A minibinder and its variants against a MafI family immunity protein

The starting design was a helical minibinder of 94 residues, set against a largely helical surface of a MafI family immunity protein from Bacillales. All structures and binding effects described here were computed rather than measured.

Target sequence, possibly a single domain of the protein: MYPNQSQNIIRIVKETSGMPKKDMDIIFELLDHNEWGVALEHLCSTIIEERIIIQRDVFEAIKKIGELMEMDPNIWSQLIHLIQ

Starting binder sequence: MSEEEKKEFKKALIKYKEVKKGIEEVIKLLEKIDDEEAEELKKKLEEIKKDLDEAAEKLEKEPSLKNFLSLLKDIRYAIVMIPRGIEIIAKALQ

Computed backbone of the complex, before any changes:
Amino acid sequence: MYPNQSQNIIRIVKETSGMPKKDMDIIFELLDHNEWGVALEHLCSTIIEERIIIQRDVFEAIKKIGELMEMDPNIWSQLIHLIQ
Amino acid sequence: MSEEEKKEFKKALIKYKEVKKGIEEVIKLLEKIDDEEAEELKKKLEEIKKDLDEAAEKLEKEPSLKNFLSLLKDIRYAIVMIPRGIEIIAKALQ
């Protein structure tokens, strides 16, 4: 369901320690515009750029969302190197 | 740095130039609209343009994955926001 995917991305953002406020604000704005894919791309790029360490359950949640939206796995594949 | 990475960085810099031109055109048109929503979006697009210029300069001076991703994020955000400016402009012409 659309609201569930947006809420899932919001939950991941809030659970991701070290996310810059500017990037959080951009992701939330993208979600408000129904740009879920771009929001997920922004989230993944930010995690990689900032080298944020994530838990496996966060990675799996990102992967599940991307797969449900039929997105290119390359968007999240590099995150595997940031799992604690 | 691989040749493939260099190609991707160059593609991003080319896309940056295209997106920047699109932003500048939308800003010019938004300036003609006496509306609060148009003014707010104009200010946001001006900020995005500044961020794009800074990110592109960093990538040119110091090619790296970090600077490449920073530019890509700004490009993706800009691409979402340009059509919203066009939408406001089209509405004002009705």
């Amino acid at each position: 369901m659309y609201p569930n995917q947006s809420q899932n991305i919001i939950r991941i953002v809030k659970e991701t320690s070290g996310m810059p406020k500017k990037d959080m604000d951009i992701i939330f704005e993208l979600l408000d515009h129904n740009e879920w894919g771009v929001a997920l791309e922004h989230l993944c790029s930010t995690i990689i750029e900032e080298r944020i360490i994530i838990q496996r359950d966060v990675f799996e949640a990102i992967k599940k969302i991307g797969e449900l939206m039929e997105m290119d796995p390359n968007i999240w594949s590099q995150l595997i190197h940031l799992i604690q | 740095m691989s040749e493939e990475e260099k190609k991707e960085f160059k593609k991003a810099l080319i896309k940056y130039k295209e997106v920047k031109k699109g932003i500048e055109e939308v800003i010019k048109l938004l300036e003609k609209i006496d509306d609060e929503e148009a003014e707010e979006l104009k200010k946001k697009l001006e900020e995005i343009k500044k961020d794009l210029d800074e990110a592109a300069e960093k990538l040119e001076k110091e090619p790296s994955l970090k600077n490449f991703l920073s530019l890509l994020k700004d490009i993706r955000y800009a691409i979402v926001m340009i059509p919203r400016g066009i939408e406001i402009i089209a509405k004002a012409l009705q």

Binder helix 3 supplied most of the interface. Its Lys73 formed salt bridges with target Asp23 and Glu49, lay against His42, Ser45 and Thr46, and hydrogen bonded to Thr46. Binder Leu69 rested on target Ser45, Ile48 and Glu49, and binder Arg76 reached target Glu41 and Ser45. Further along, binder Tyr77 met target Ile26 and Glu29, binder Val80 covered target Leu30, Glu35 and Val38, and binder Arg84 engaged target His33. From helix 2, Lys44 and Asp51 formed salt bridges with target Glu29 and Lys22, respectively. All mutations were in the binder, and each variant was compared with its parent, the best design up to that point.

With isoleucine in place of Met81 and lysine in place of Ile88, predicted binding was essentially unchanged. Met81 had only grazed target Glu29 and His33, and isoleucine still grazed Glu29. Position 88 had no stable contact either way. The starting design remained the parent.

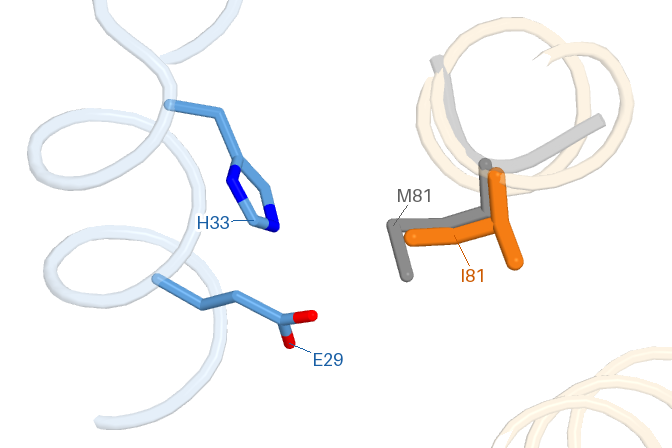
Isoleucine in place of Met81 near target Glu29 and His33, with the old side chain gray, the new one orange and target residues blue. Here and below, any dashes link polar atoms that lie close in one sampled model; a bond that most other predictions lack is treated as absent in the text.

Glycine in place of Ser70 and valine in place of Met81 left predicted binding about the same, and neither was kept. Both positions stayed marginal, brushing target Glu49 and Glu29, respectively. Nearby gains and losses may have balanced: binder Arg84, for example, gained a salt bridge with target Glu29 but lost its hydrogen bond to His33.

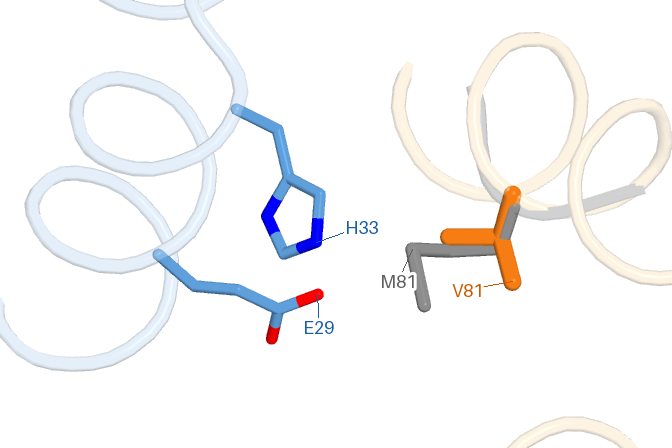
Valine in place of Met81, with target Glu29 and His33.

Tyrosine in place of Lys73 and leucine in place of Tyr77 greatly reduced predicted binding. The variant could not be placed reliably on the target. Tyrosine lacks the charge that paired with target Asp23 and Glu49, and leucine cannot hydrogen bond to target Glu29, so either loss could have been responsible.

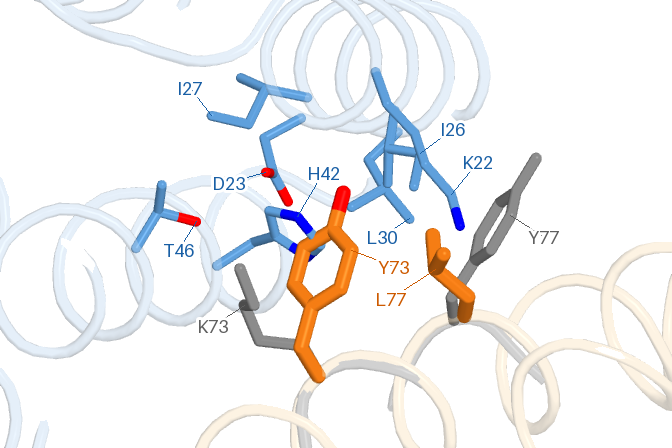
Tyrosine in place of Lys73 and leucine in place of Tyr77, overlaid on the parent's pose, with target residues including Asp23, Ile26, Leu30 and His42.

Predicted binding was also sharply reduced with isoleucine in place of Lys73 and serine in place of Arg84. No dependable binding geometry emerged. Isoleucine could not replace the lysine's salt bridges, and serine was probably too short to reach target His33, but the effects were not separated.

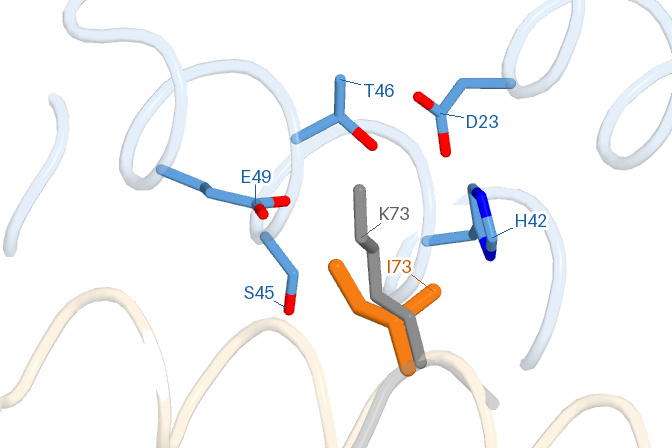
Isoleucine in place of Lys73, overlaid on the parent's pose, with target Asp23, His42, Ser45, Thr46 and Glu49.

Phenylalanine in place of Leu65 and alanine in place of Ile79 improved predicted binding. Leu65, on helix 3, had only skimmed target Ile48, whereas the larger ring lay against target Gln78. Position 79 had no lasting target contact before or after. The new contact may have helped, although an indirect effect of alanine was also possible. This variant became the parent.

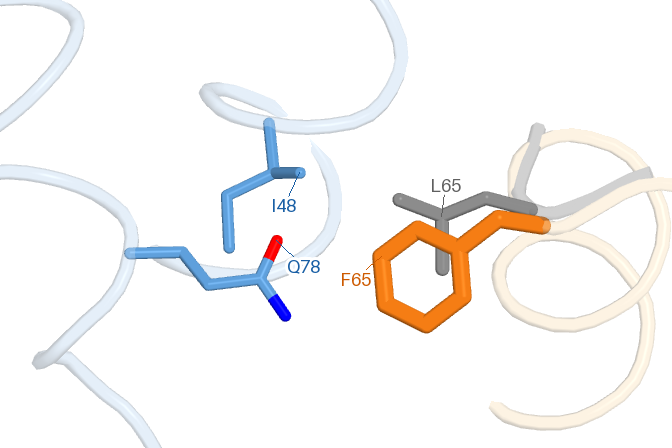
Phenylalanine in place of Leu65, with target Ile48 and Gln78.

A variant with leucine in place of Lys73 and lysine in place of Val80 showed greatly reduced predicted binding. Its position on the target was uncertain. Leucine removed the charge between target Asp23 and Glu49, while lysine brought a charge to a partly nonpolar patch containing target Leu30 and Val38. Both changes were plausibly unfavorable.

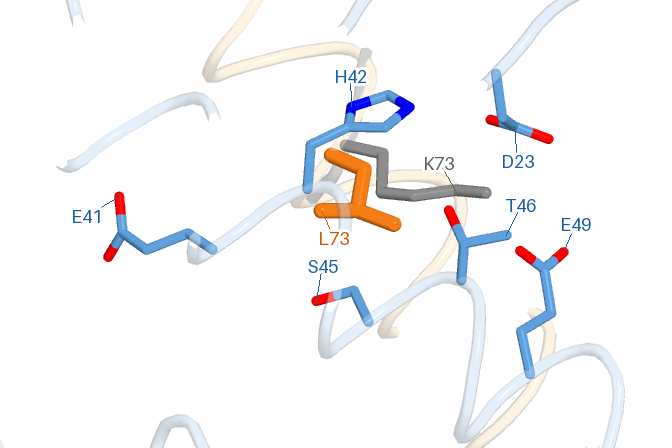
Leucine in place of Lys73, overlaid on the parent's pose, with target residues including Asp23, His42, Thr46 and Glu49.

Asparagine in place of Phe65 and tyrosine in place of Val80 made little difference to predicted binding. Asparagine exchanged the ring's contact with target Gln78 for a hydrogen bond. Tyrosine kept contact with target Leu30 and Glu35, lost Val38, and hydrogen bonded to Glu29 and His33. The added bonds may only have repaid the cost of removing water from these polar groups, and the parent was retained.

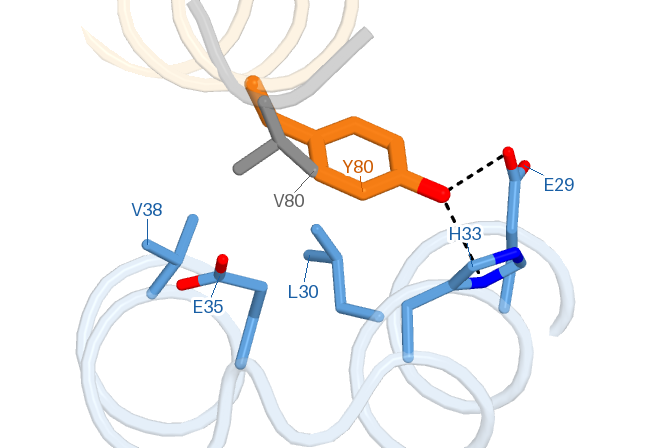
Tyrosine in place of Val80, with target Glu29, Leu30, His33, Glu35 and Val38.

With lysine in place of Arg76 and tryptophan in place of Tyr77, predicted binding was strongly reduced. Lysine formed a salt bridge with target Glu41 but lost the hydrogen bond to Ser45. Tryptophan covered target Ile26, Glu29 and Leu30 without the tyrosine's hydrogen bond to Glu29. Binder Leu69 and Lys73 also lost some packing. Preserving charge and aromatic character was apparently not enough, perhaps because hydrogen bonds demand precise geometry.

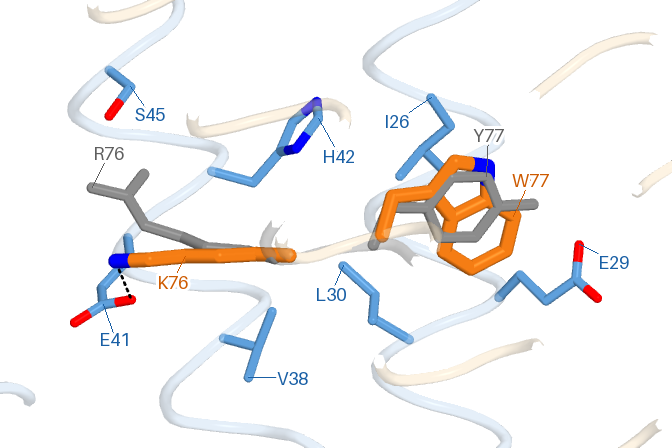
Lysine in place of Arg76 and tryptophan in place of Tyr77, with target residues including Ile26, Glu29, Glu41 and Ser45.

Glutamate in place of Asp51 and tyrosine in place of Leu69 reduced predicted binding. The longer acid preserved the salt bridge with target Lys22. Tyrosine stayed on target Ile48 but traded Glu49 for Ser45, while binder Lys66 formed a salt bridge with that glutamate. The ring may have fitted less well than leucine, or the more flexible acid may have carried a cost.

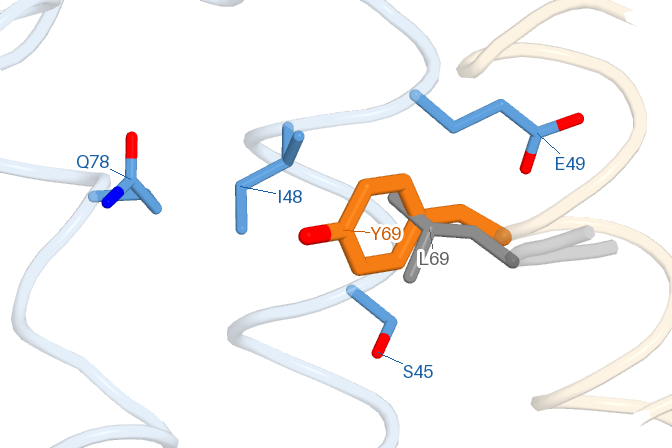
Tyrosine in place of Leu69, with target Ser45, Ile48, Glu49 and Gln78.

When glutamate in place of Asp51 was paired with tyrosine in place of Lys66, predicted binding was again reduced. The bridge to target Lys22 persisted. Where Lys66 had leaned on target Glu49, tyrosine also reached Ile48 and hydrogen bonded to target Arg51. These richer contacts did not explain the result. Glu51, shared with the preceding variant, was a possible cause but was never tested alone.

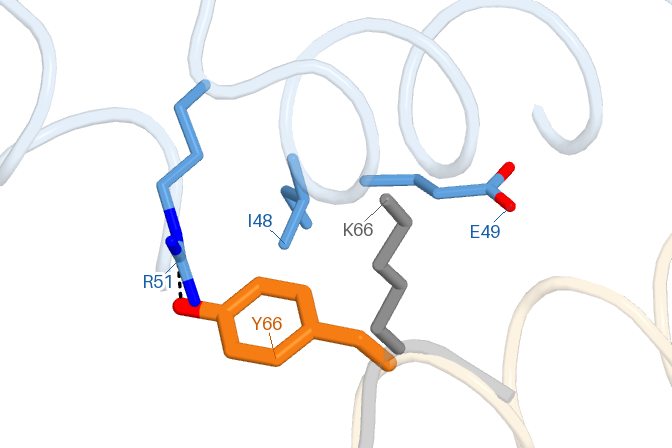
Tyrosine in place of Lys66, with target Ile48, Glu49 and Arg51.

Predicted binding was improved by glutamine in place of Phe65 and threonine in place of Met81. Both positions made less contact than before: glutamine only brushed target Gln78, and threonine gave up the faint contacts with target Glu29 and His33. The benefit may have been indirect, since binder Arg84 gained a salt bridge with target Glu29 and binder Lys44 settled against the same residue, although binder Lys66 and Val80 lost some packing. Both mutations were carried forward in the new parent, together with Ala79.

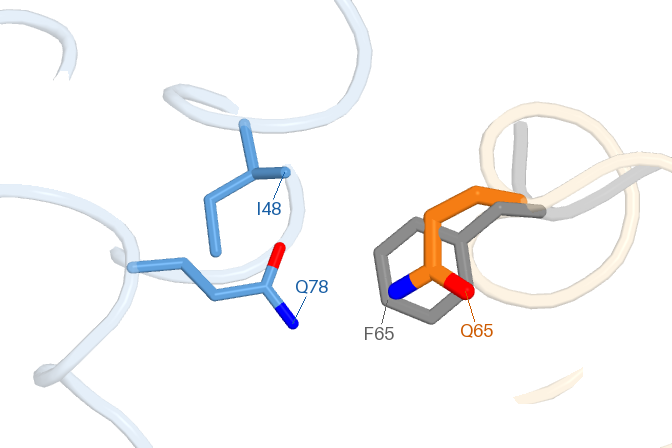
Glutamine in place of Phe65, with target Ile48 and Gln78.

Glutamate in place of Lys10 and lysine in place of Glu39 left predicted binding effectively unchanged. These positions, on helices 1 and 2, had no persistent target contact with either charge, which probably explained the tolerance. Neither mutation was kept.

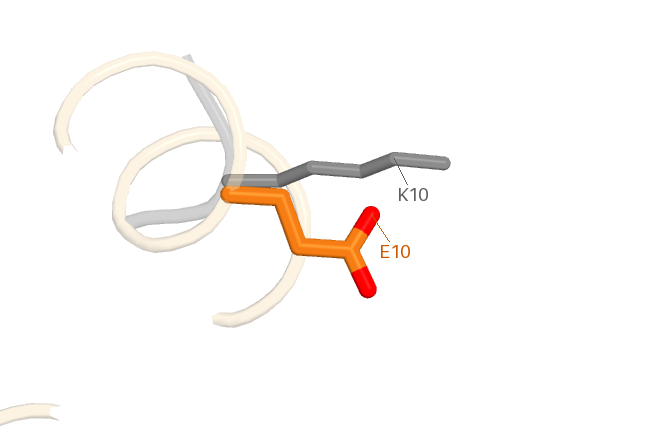
Glutamate in place of Lys10, with no target residue close enough to be drawn.

Leucine in place of both Glu47 and Lys73 greatly reduced predicted binding. No reliable complex was obtained. Because Glu47 had made no stable target contact, the likelier cause was loss of the lysine's salt bridges and its hydrogen bond to target Thr46.

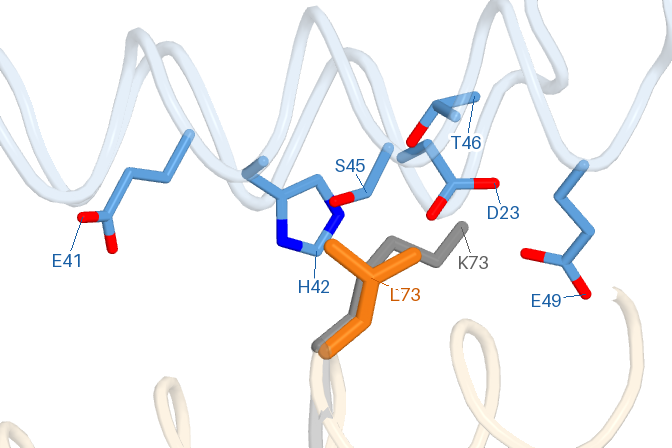
Leucine in place of Lys73, with target Asp23, Glu41, His42, Ser45, Thr46 and Glu49.

With glutamine in place of Glu47 and tryptophan in place of Arg84, predicted binding was reduced. Position 47 remained out of contact. Tryptophan lay against target Glu29 and His33 but lacked the arginine's salt bridge to the former and hydrogen bond to the latter, suggesting that this polar patch rewarded complementary chemistry more than coverage.

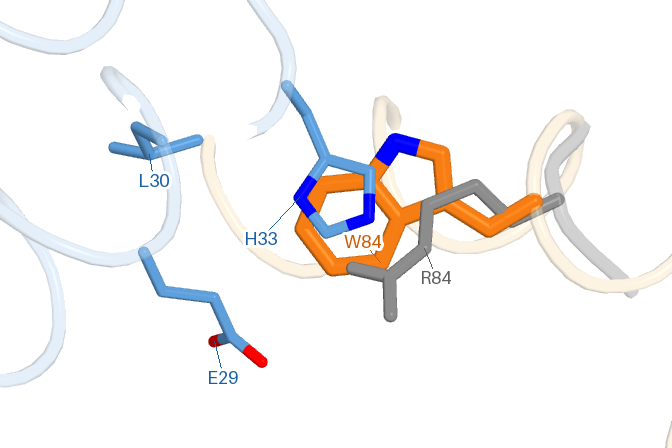
Tryptophan in place of Arg84, with target Glu29, Leu30 and His33.

Alanine in place of Lys44 and glutamine in place of Tyr77 reduced predicted binding severely. The variant had no trustworthy placement. Both original residues had held target Glu29, by a salt bridge and a hydrogen bond respectively, and the ring had also covered target Ile26. Removing them together probably left this region poorly anchored.

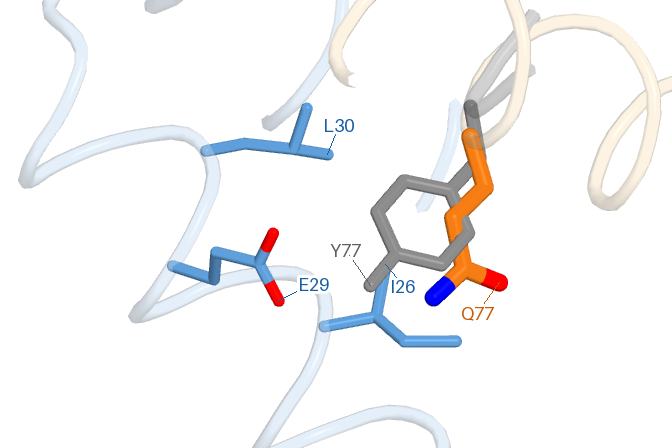
Glutamine in place of Tyr77, overlaid on the parent's pose, with target Ile26, Glu29 and Leu30.

Predicted binding was greatly reduced with phenylalanine in place of Leu69 and arginine in place of Tyr77. Like tyrosine at that position, phenylalanine kept target Ile48 and traded Glu49 for Ser45. Arginine retained contact with target Ile26 but, despite its charge, did not engage Glu29. That loss may have added to a poorer fit at position 69.

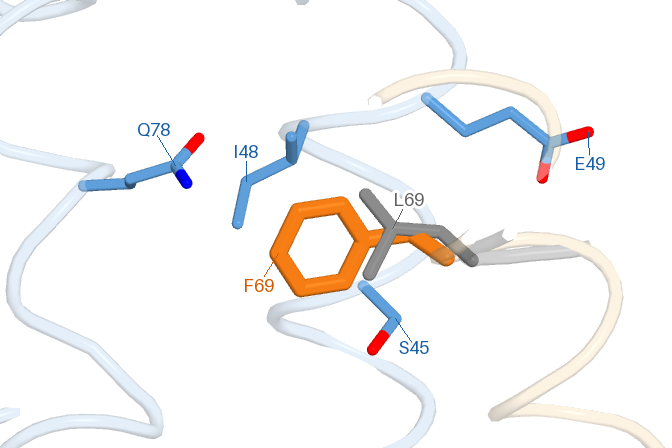
Phenylalanine in place of Leu69, with target Ser45, Ile48, Glu49 and Gln78.

The best design overall carried glutamine in place of Leu65, alanine in place of Ile79 and threonine in place of Met81. Its predicted binding was greatly improved over the starting design, and its interface was modelled with confidence.

Final binder sequence: MSEEEKKEFKKALIKYKEVKKGIEEVIKLLEKIDDEEAEELKKKLEEIKKDLDEAAEKLEKEPSQKNFLSLLKDIRYAAVTIPRGIEIIAKALQ

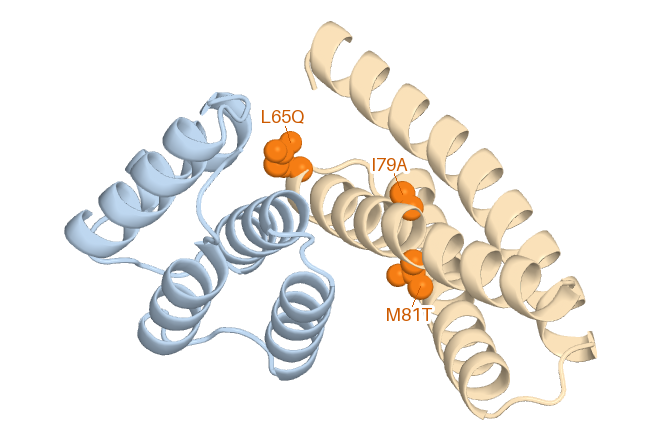
The final complex, with the target pale blue, the binder pale orange and side chains that differ from the starting design shown as orange spheres.

Taken together, the predictions favored a helix presenting basic and hydrogen-bonding side chains to the target's acidic surface, although paired mutations left each position's contribution an inference. The clearest preferences were for lysine at binder position 73, bridging target Asp23 and Glu49, and tyrosine at 77, combining a ring against target Ile26 with a hydrogen bond to Glu29. Every variant that replaced either had greatly reduced predicted binding. The favored interface also kept arginine at 76 for target Glu41 and Ser45, arginine at 84 for target Glu29 and His33, lysine at 44 for target Glu29, aspartate at 51 for target Lys22, and leucine at 69 against target Ile48. Position 80 appeared to accept valine or tyrosine.

The predictions disfavored uncharged replacements at 73, aromatic residues at 66, 69 or 84, and even conservative exchanges at 51, 76 and 77, at least in the combinations tried. Predicted gains came from changes at or beyond the edge of the interface that left the central polar network intact, and additional contacts alone were no guarantee of improvement.